The target is a DNA base-flipping protein, and the binder is a nanobody. The site is a largely helical surface with an adjoining loop, offering both nonpolar side chains and hydrogen-bonding groups.

Target sequence: MDQFLVQIFAVIHQIPKGKVSTYGEIAKMAGYPGYARHVGKALGNLPEGSKLPWFRVINSQGKISLKGRDLDRQKQKLEAEGIEVSEIGKIALRKYKWQP

Starting nanobody: EVQLVESGGGLVQPGGSLRLSCAASGFTISLSDIIGWVRRAPGKGEELVARIFLVLGETSYADSVKGRFTISADISKNTAYLQMNSLRVEDTAVYYCAKRPFSFPRGRGPFEYWGQGTLVTVSS

The predicted pose of the binder on its target:
Amino acid sequence: MDQFLVQIFAVIHQIPKGKVSTYGEIAKMAGYPGYARHVGKALGNLPEGSKLPWFRVINSQGKISLKGRDLDRQKQKLEAEGIEVSEIGKIALRKYKWQP
Amino acid sequence: EVQLVESGGGLVQPGGSLRLSCAASGFTISLSDIIGWVRRAPGKGEELVARIFLVLGETSYADSVKGRFTISADISKNTAYLQMNSLRVEDTAVYYCAKRPFSFPRGRGPFEYWGQGTLVTVSS
């Protein structure tokens, strides 16, 4: 648990403003390929008000996977960084995906 | 036995300081833990006054204590702390140390482990 969290949070912290990554890519870069679902659960369990840029992580289809108010909250944060987000939470990965 | 034991409470005058300690026994505080201080004054509900998420070093404070209270932890001593400065009469309460693991099979939730509390009385 501790090592997994340390590694994925370190990777997520490096995502630049105005860029996004995917759950699977974060897991892979952290040394845990195939752990995309665990990355998603860890981000969903973050304490309120965390400064980790959790909102820069989306699914492999280029979509916000959250629903309702959580979708709206992530969309707002991405738009504040100049990222175009469709009404259904779609982001052009070709344009915005972080390629370290 | 798995225990959180608070200490450092007592009687202090307004404007004074106290440092509360929360020692863990029967288990080791983990980087993945979330630790908080909750207070309960007579006739009032519980108030989460401070919280720390150890792996990120992130803290959060109630508006009523911001700038006056500081939460910290020393994993090597298996202990968390609450530094309480510029104390006011309204800070009088029983202060509880509480903990929950950050666990992705479990969602966000209430604290799972609680101490028995330490009384802080702020009075002239």
């Amino acid at each position: 648990m501790d090592q997994f969290l340390v590694q994925i949070f370190a990777v997520i912290h490096q995502i630049p403003k105005g860029k996004v990554s995917t759950y699977g890519e974060i897991a892979k870069m952290a040394g845990y390929p195939g752990y995309a679902r665990h990355v998603g659960k860890a981000l969903g369990n973050l304490p309120e008000g965390s400064k980790l840029p959790w909102f820069r992580v989306i699914n492999s289809q280029g979509k916000i996977s959250l629903k309702g108010r959580d979708l709206d909250r992530q969309k707002q944060k991405l738009e504040a960084e100049g990222i175009e987000v469709s009404e259904i939470g779609k982001i052009a990965l070709r344009k915005y995906k972080w390629q370290p | 036995e798995v225990q959180l034991v608070e200490s450092g409470g007592g009687l202090v005058q307004p404007g004074g300081s106290l440092r509360l300690s929360c020692a863990a026994s029967g288990f080791t505080i983990s980087l993945s833990d979330i630790i908080g201080w909750v207070r309960r004054a007579p006739g009032k509900g519980e108030e989460l006054v401070a919280r720390i998420f150890l792996v990120l070093g992130e803290t959060s404070y109630a508006d009523s204590v911001k700038g006056r209270f500081t939460i910290s932890a020393d994993i090597s001593k298996n202990t968390a702390y609450l530094q309480m400065n510029s104390l006011r009469v309204e800070d009088t309460a029983v202060y509880y140390c509480a903990k929950r693991p950050f666990s992705f099979p479990r969602g966000r939730g209430p604290f799972e482990y609680w101490g028995q509390g330490t009384l802080v009385t702020v009075s002239s």

Residues are numbered sequentially along each chain, not by an antibody scheme. All structures and outcomes described here are computed predictions, with no experiment behind them.

At the outset, Ser30, Leu31 and Ser32 of the nanobody's first binding loop, CDR1, hydrogen-bond to target Asp2. CDR2 covers target Phe9, Pro47 and Leu52, while CDR3 lies along the helix bearing target Lys41 and Asn45. Each mutant is made from, and compared with, the parent sequence, meaning the best design so far.

The first mutant has leucine in place of Phe104, a CDR3 residue that rests against target Lys41. Computed binding goes up, and the mutant becomes the parent sequence. Leu104 only grazes target Asn45, so its contacts do not explain the gain.

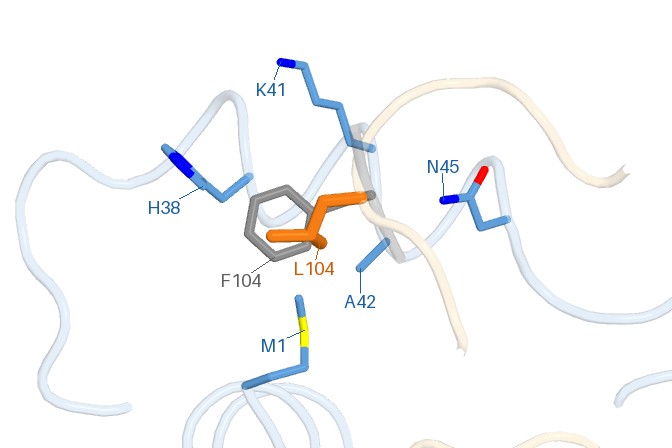
Leucine (orange) in place of Phe104 (gray), with target Met1, His38, Lys41, Ala42 and Asn45 in blue. The close-ups each come from a single predicted structure, whose polar contacts are dashed; only those that persist from model to model count as bonds in the text.

Proline in place of Gly107 alters a CDR3 position with no lasting hold on the target. Computed binding goes down. The proline brushes target Asn45, and its ring may restrict a backbone shape that the loop prefers.

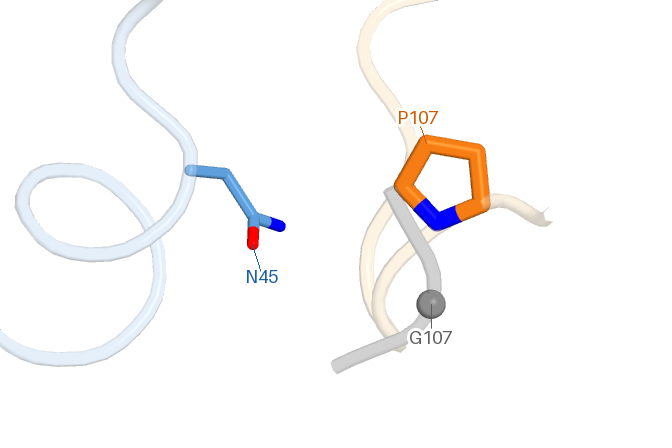
Proline in place of Gly107, beside target Asn45.

In CDR2, phenylalanine in place of Leu56 enlarges a side chain nestled against target Phe9 and Leu52. Computed binding drops sharply, and the complex can no longer be modelled with confidence. The rigid ring may be too bulky for this space.

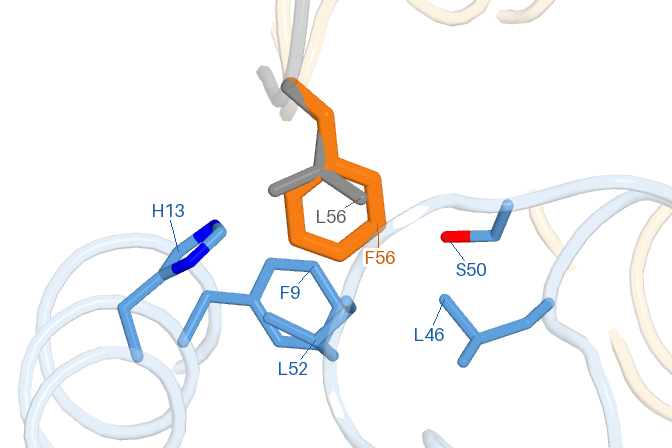
Phenylalanine in place of Leu56, laid onto the parent's pose, with target Phe9, His13 and Leu52.

Valine in place of Leu56 shortens the same contact with target Phe9 and Leu52. Again computed binding falls steeply, with no reliable placement of the nanobody. Valine is nonpolar like leucine, but probably lacks the necessary reach.

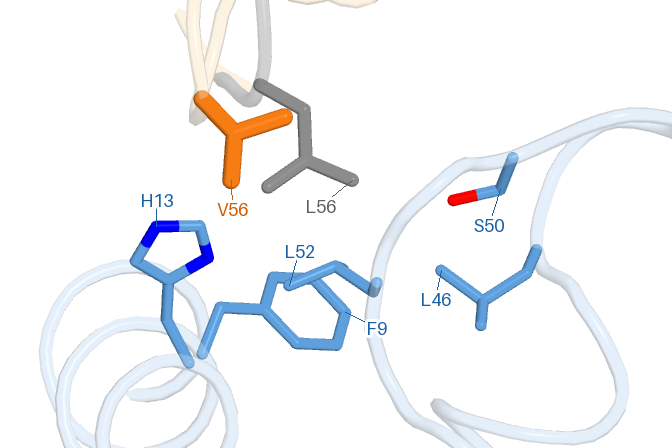
Valine in place of Leu56, near target Phe9, Leu46 and Leu52.

Isoleucine in place of Leu56 presents target Phe9 and Leu52 with the same volume, branched closer to the backbone. Computed binding goes far down. Ile56 keeps its contact with Phe9 but loses Leu52, and new packing of nanobody Ile34 on target Pro47 does not compensate. Shape appears to matter here as well as size.

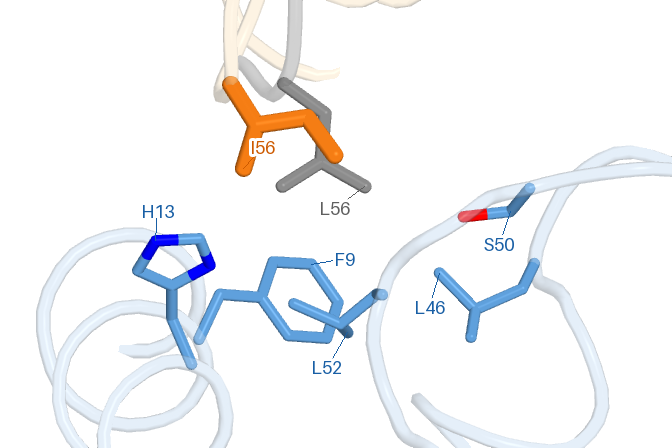
Isoleucine in place of Leu56, with target Phe9, Ser50 and Leu52.

Next door, phenylalanine in place of Val55 changes a residue seated among target Leu5, Val6 and Phe9. The result is a large fall in computed binding. No dependable pose emerges, though a plausible reading is that the ring cannot fit so close to the target helix.

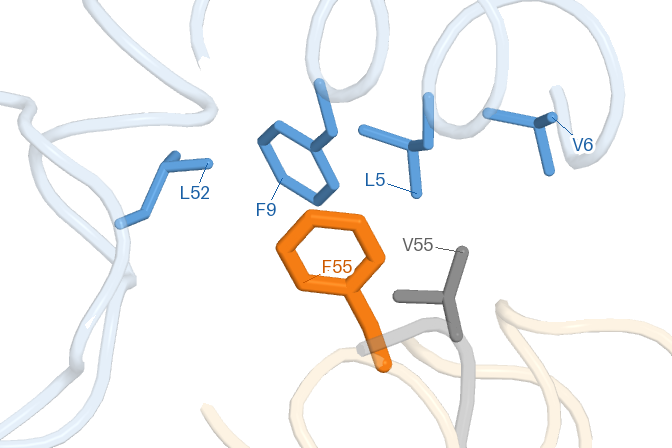
Phenylalanine in place of Val55, among target Leu5, Val6 and Phe9.

In CDR1, aspartate in place of Ser32 replaces a residue that hydrogen-bonds to target Asp2 through both backbone and hydroxyl. Computed binding goes down heavily, leaving the pose uncertain. Repulsion between neighboring carboxylates is a likely contributor.

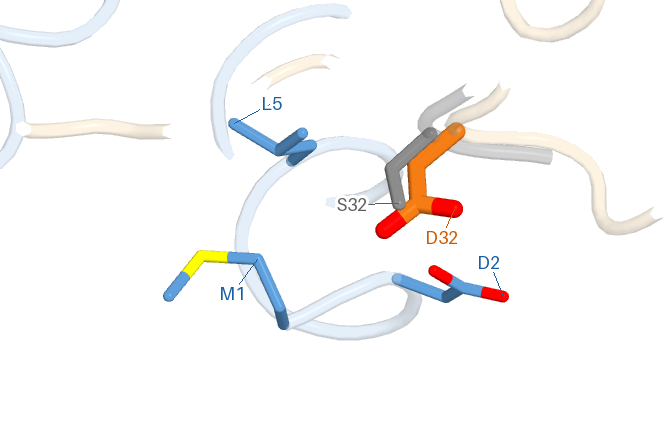
Aspartate in place of Ser32, with target Met1, Asp2 and Leu5.

Asparagine in place of Glu58 shortens and neutralizes a CDR2 side chain that lies against target Ser50, hydrogen-bonding to it and to the backbone of target Lys51. Computed binding is much lower, and the model settles on no trustworthy arrangement. The shorter amide probably cannot reach the same donors.

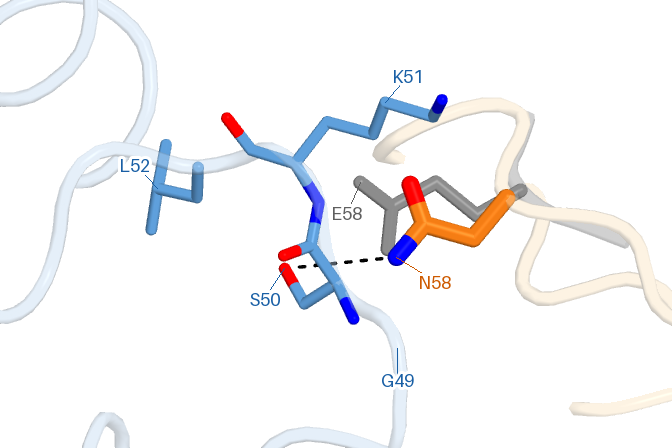
Asparagine in place of Glu58, beside target Gly49, Ser50, Lys51 and Leu52.

Asparagine in place of Ser32 offers target Asp2 a neutral amide instead of the hydrogen-bonded hydroxyl. Computed binding plunges, and the binding mode is unresolved. Since this substitution adds no charge, serine's small size or bonding geometry seems to count too.

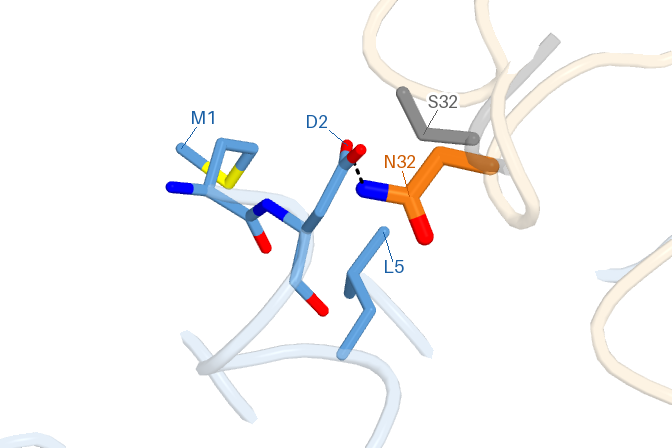
Asparagine in place of Ser32, near target Met1, Asp2 and Leu5.

Arginine in place of Ser103 puts a long, charged side chain at a CDR3 position that, in this parent, just skims target Asn45. Computed binding goes down by a wide margin. Without a credible pose the cause is unclear, but even a lightly engaged position may have little room to spare.

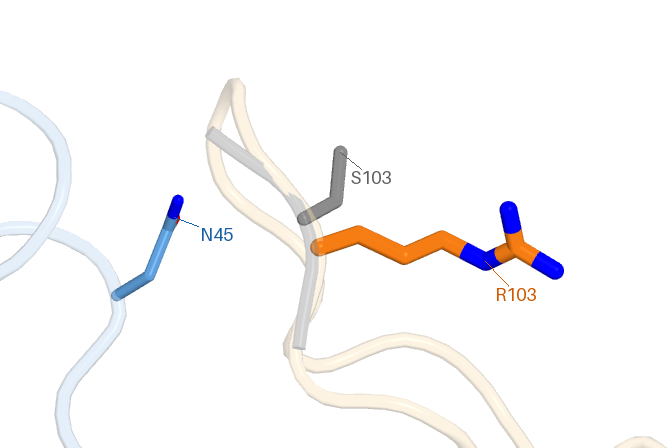
Arginine in place of Ser103, with target Asn45.

Serine in place of Pro105 removes a backbone constraint from a CDR3 residue that makes no consistent target contact. Computed binding goes up markedly, and Ser105 joins Leu104 in the parent sequence. The serine itself hardly meets target Asn45. However, nanobody Leu104 now packs against target His38 and Lys41, and nanobody Arg108 hydrogen-bonds to the backbone of target Leu46. Losing the proline probably lets the loop settle so that its other residues engage.

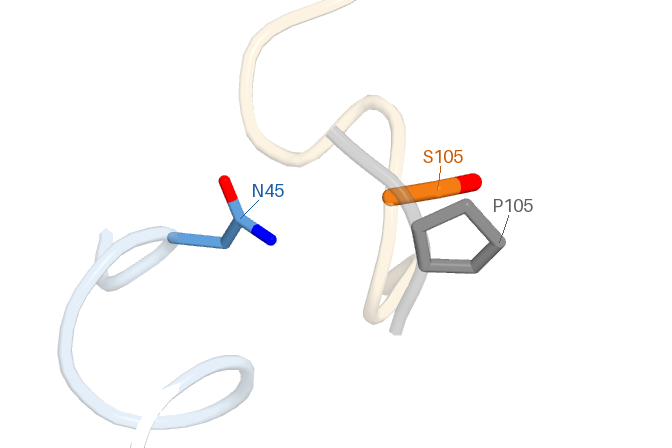
Serine in place of Pro105, beside target Asn45.

On this new parent, isoleucine in place of Ser32 exchanges the hydroxyl bonded to target Asp2 for a branched hydrocarbon. Computed binding goes down. Ile32 leans on target Asp2 and Leu5 without hydrogen bonding, nanobody Leu31 loses its backbone bond to Asp2, and nanobody Val55 parts from Leu5. Elsewhere, nanobody Arg51 and Glu58 gain bonds to the target backbone, and Phe102 reaches target Phe9. These gains apparently do not repay the disruption around Asp2.

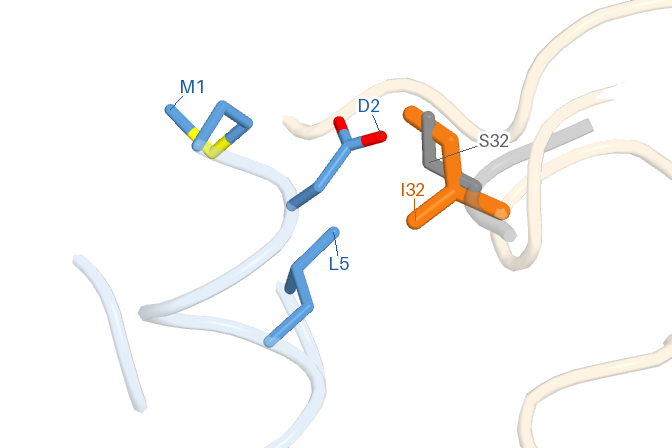
Isoleucine in place of Ser32, with target Met1, Asp2 and Leu5.

Aspartate in place of Ser32 returns in the Ser105 background, where the serine still bonds to target Asp2. Computed binding declines, though less severely than in the earlier parent. Asp32 sits against target Met1 and Asp2, but the hydrogen bonds from this position and from nanobody Leu31 are gone. The improved CDR3 may help hold the complex together despite the like charges.

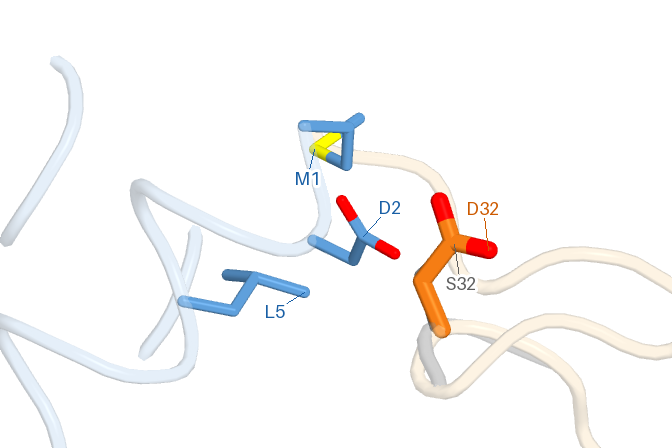
Aspartate in place of Ser32, alongside target Met1, Asp2 and Leu5.

Serine in place of Arg106 removes a positive charge from CDR3, at a residue in only glancing contact with target Asn45. Computed binding is essentially unchanged, and the parent sequence is retained. Ser106 has no persistent target contact, suggesting that the arginine side chain contributes little.

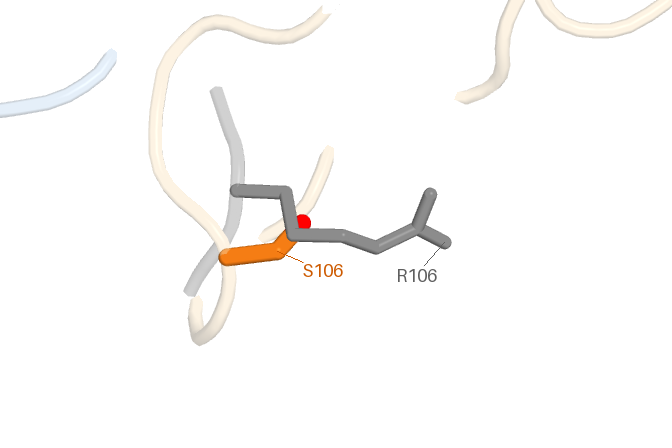
Serine in place of Arg106, with no target residue near enough to be drawn.

Threonine in place of Glu58 sets a short, branched side chain where glutamate bonds to target Ser50 and the Lys51 backbone. Computed binding suffers a large drop. Thr58 touches target Gly49 and Ser50 but forms neither bond. Nanobody Gly107 gains a backbone bond to target Asn45, while Val55 loses target Leu5 and Arg108 loses target Leu46. As with asparagine, polarity alone seems a poor replacement for a long-reaching carboxylate.

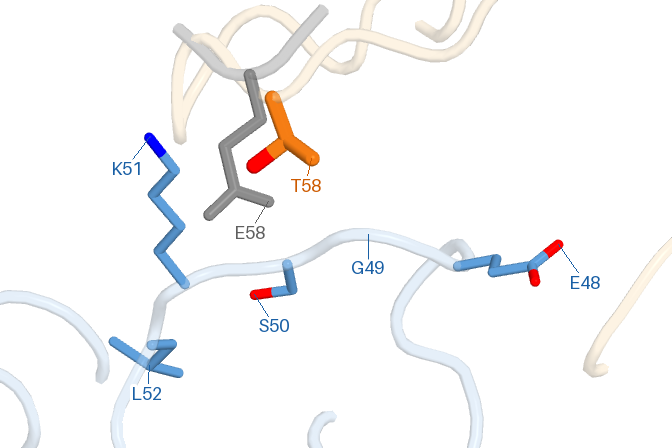
Threonine in place of Glu58, near target Gly49, Ser50 and Lys51.

Tyrosine in place of Gly107 adds a large ring where the parent makes faint contact with target Asn45. Computed binding holds about level, and the substitution is not carried forward. Tyr107 lies against target Gly44 and Asn45, while nanobody Arg108 trades its bond to the target Leu46 backbone for a salt bridge with target Glu48. Gains and losses may cancel. Tolerance of tyrosine also suggests that proline's earlier cost arises from backbone restriction rather than bulk, although the parents differ.

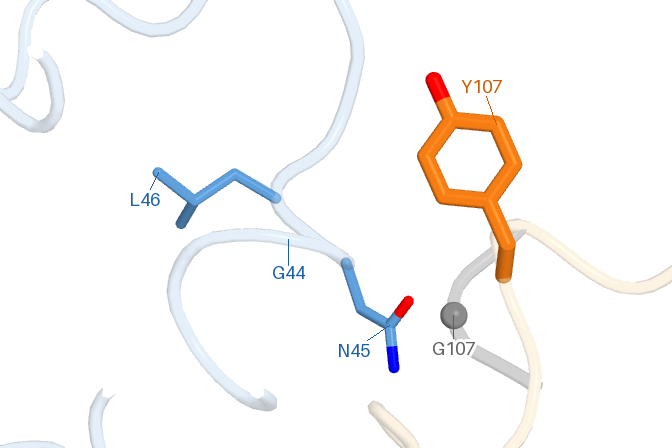
Tyrosine in place of Gly107, with target Gly44, Asn45 and Leu46.

Threonine in place of Ser32 keeps the hydroxyl that bonds to target Asp2 and adds a methyl group. Computed binding goes down. Thr32 retains the side-chain bond and packs against target Asp2 and Leu5, but the backbone bonds from nanobody positions 31 and 32 disappear, as does the contact of Val55 with target Leu5. Even a methyl group seems enough to displace the CDR1 backbone.

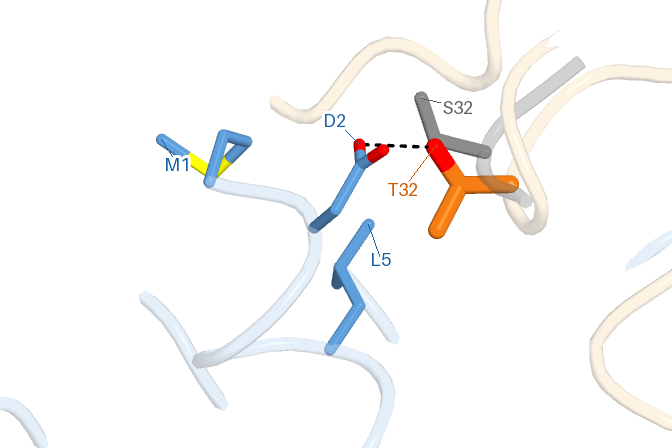
Threonine in place of Ser32, beside target Met1, Asp2 and Leu5.

Methionine in place of Leu56 brings a flexible, unbranched chain to the contact with target Phe9 and Leu52. Computed binding decreases. Met56 keeps both partners, nanobody Ile34 gains target Pro47, and nanobody Arg51 bonds to the backbone of target Glu48, but Leu31 loses its bond to target Asp2. That loss, or the cost of ordering a flexible side chain, may explain the decline.

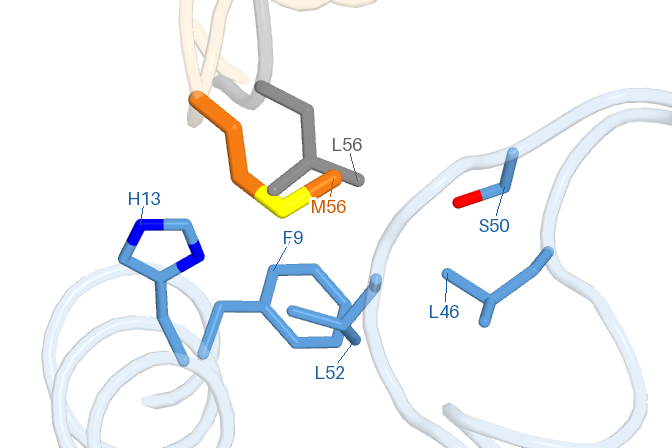
Methionine in place of Leu56, with target Phe9, His13 and Leu52.

The best design overall carries leucine in place of Phe104 and serine in place of Pro105. Its computed binding is far above that of the starting nanobody, and its interface is modelled with confidence.

Final nanobody: EVQLVESGGGLVQPGGSLRLSCAASGFTISLSDIIGWVRRAPGKGEELVARIFLVLGETSYADSVKGRFTISADISKNTAYLQMNSLRVEDTAVYYCAKRPFSLSRGRGPFEYWGQGTLVTVSS

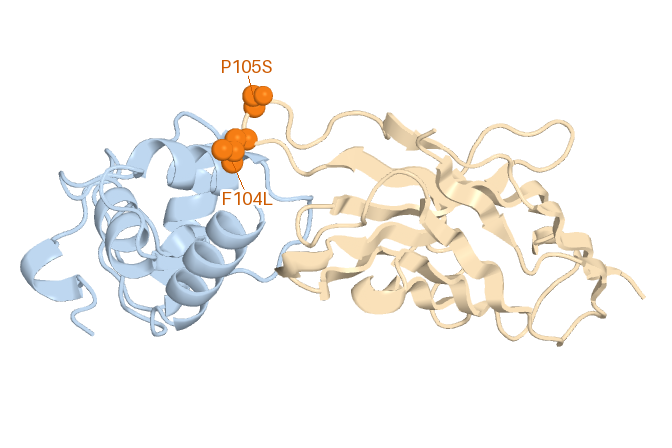
The final complex, with the target pale blue, the nanobody pale orange, and the side chains of Leu104 and Ser105 as orange spheres.

For this target, the predictions favor a CDR1 that gathers backbone and hydroxyl hydrogen bonds around target Asp2, using Ser30, Leu31 and Ser32. Position 32 is best left as serine, since acidic, amide and branched replacements all lower computed binding. In CDR2 they favor closely fitted nonpolar side chains around target Phe9: a compact Val55 and a Leu56 that also reaches target Leu52, next to Phe53, which is never varied. Glu58 supplies the long acceptor for target Ser50 and the Lys51 backbone. The changes to avoid are phenylalanine at 55 or 56, a reshaped aliphatic chain at 56, and short neutral residues at 58.

In CDR3, the unvaried Phe102 packs against target Leu5, Ala42 and Asn45. Beside it, the predictions favor serine over arginine at 103, leucine at 104 against target Met1, His38, Lys41 and Ala42, and serine at 105. Positions 106 and 107 allow some latitude, but proline is disfavored at both 105 and 107, probably because the loop needs freedom to bring its backbone to target Asn45 and Arg108 to the adjoining target loop.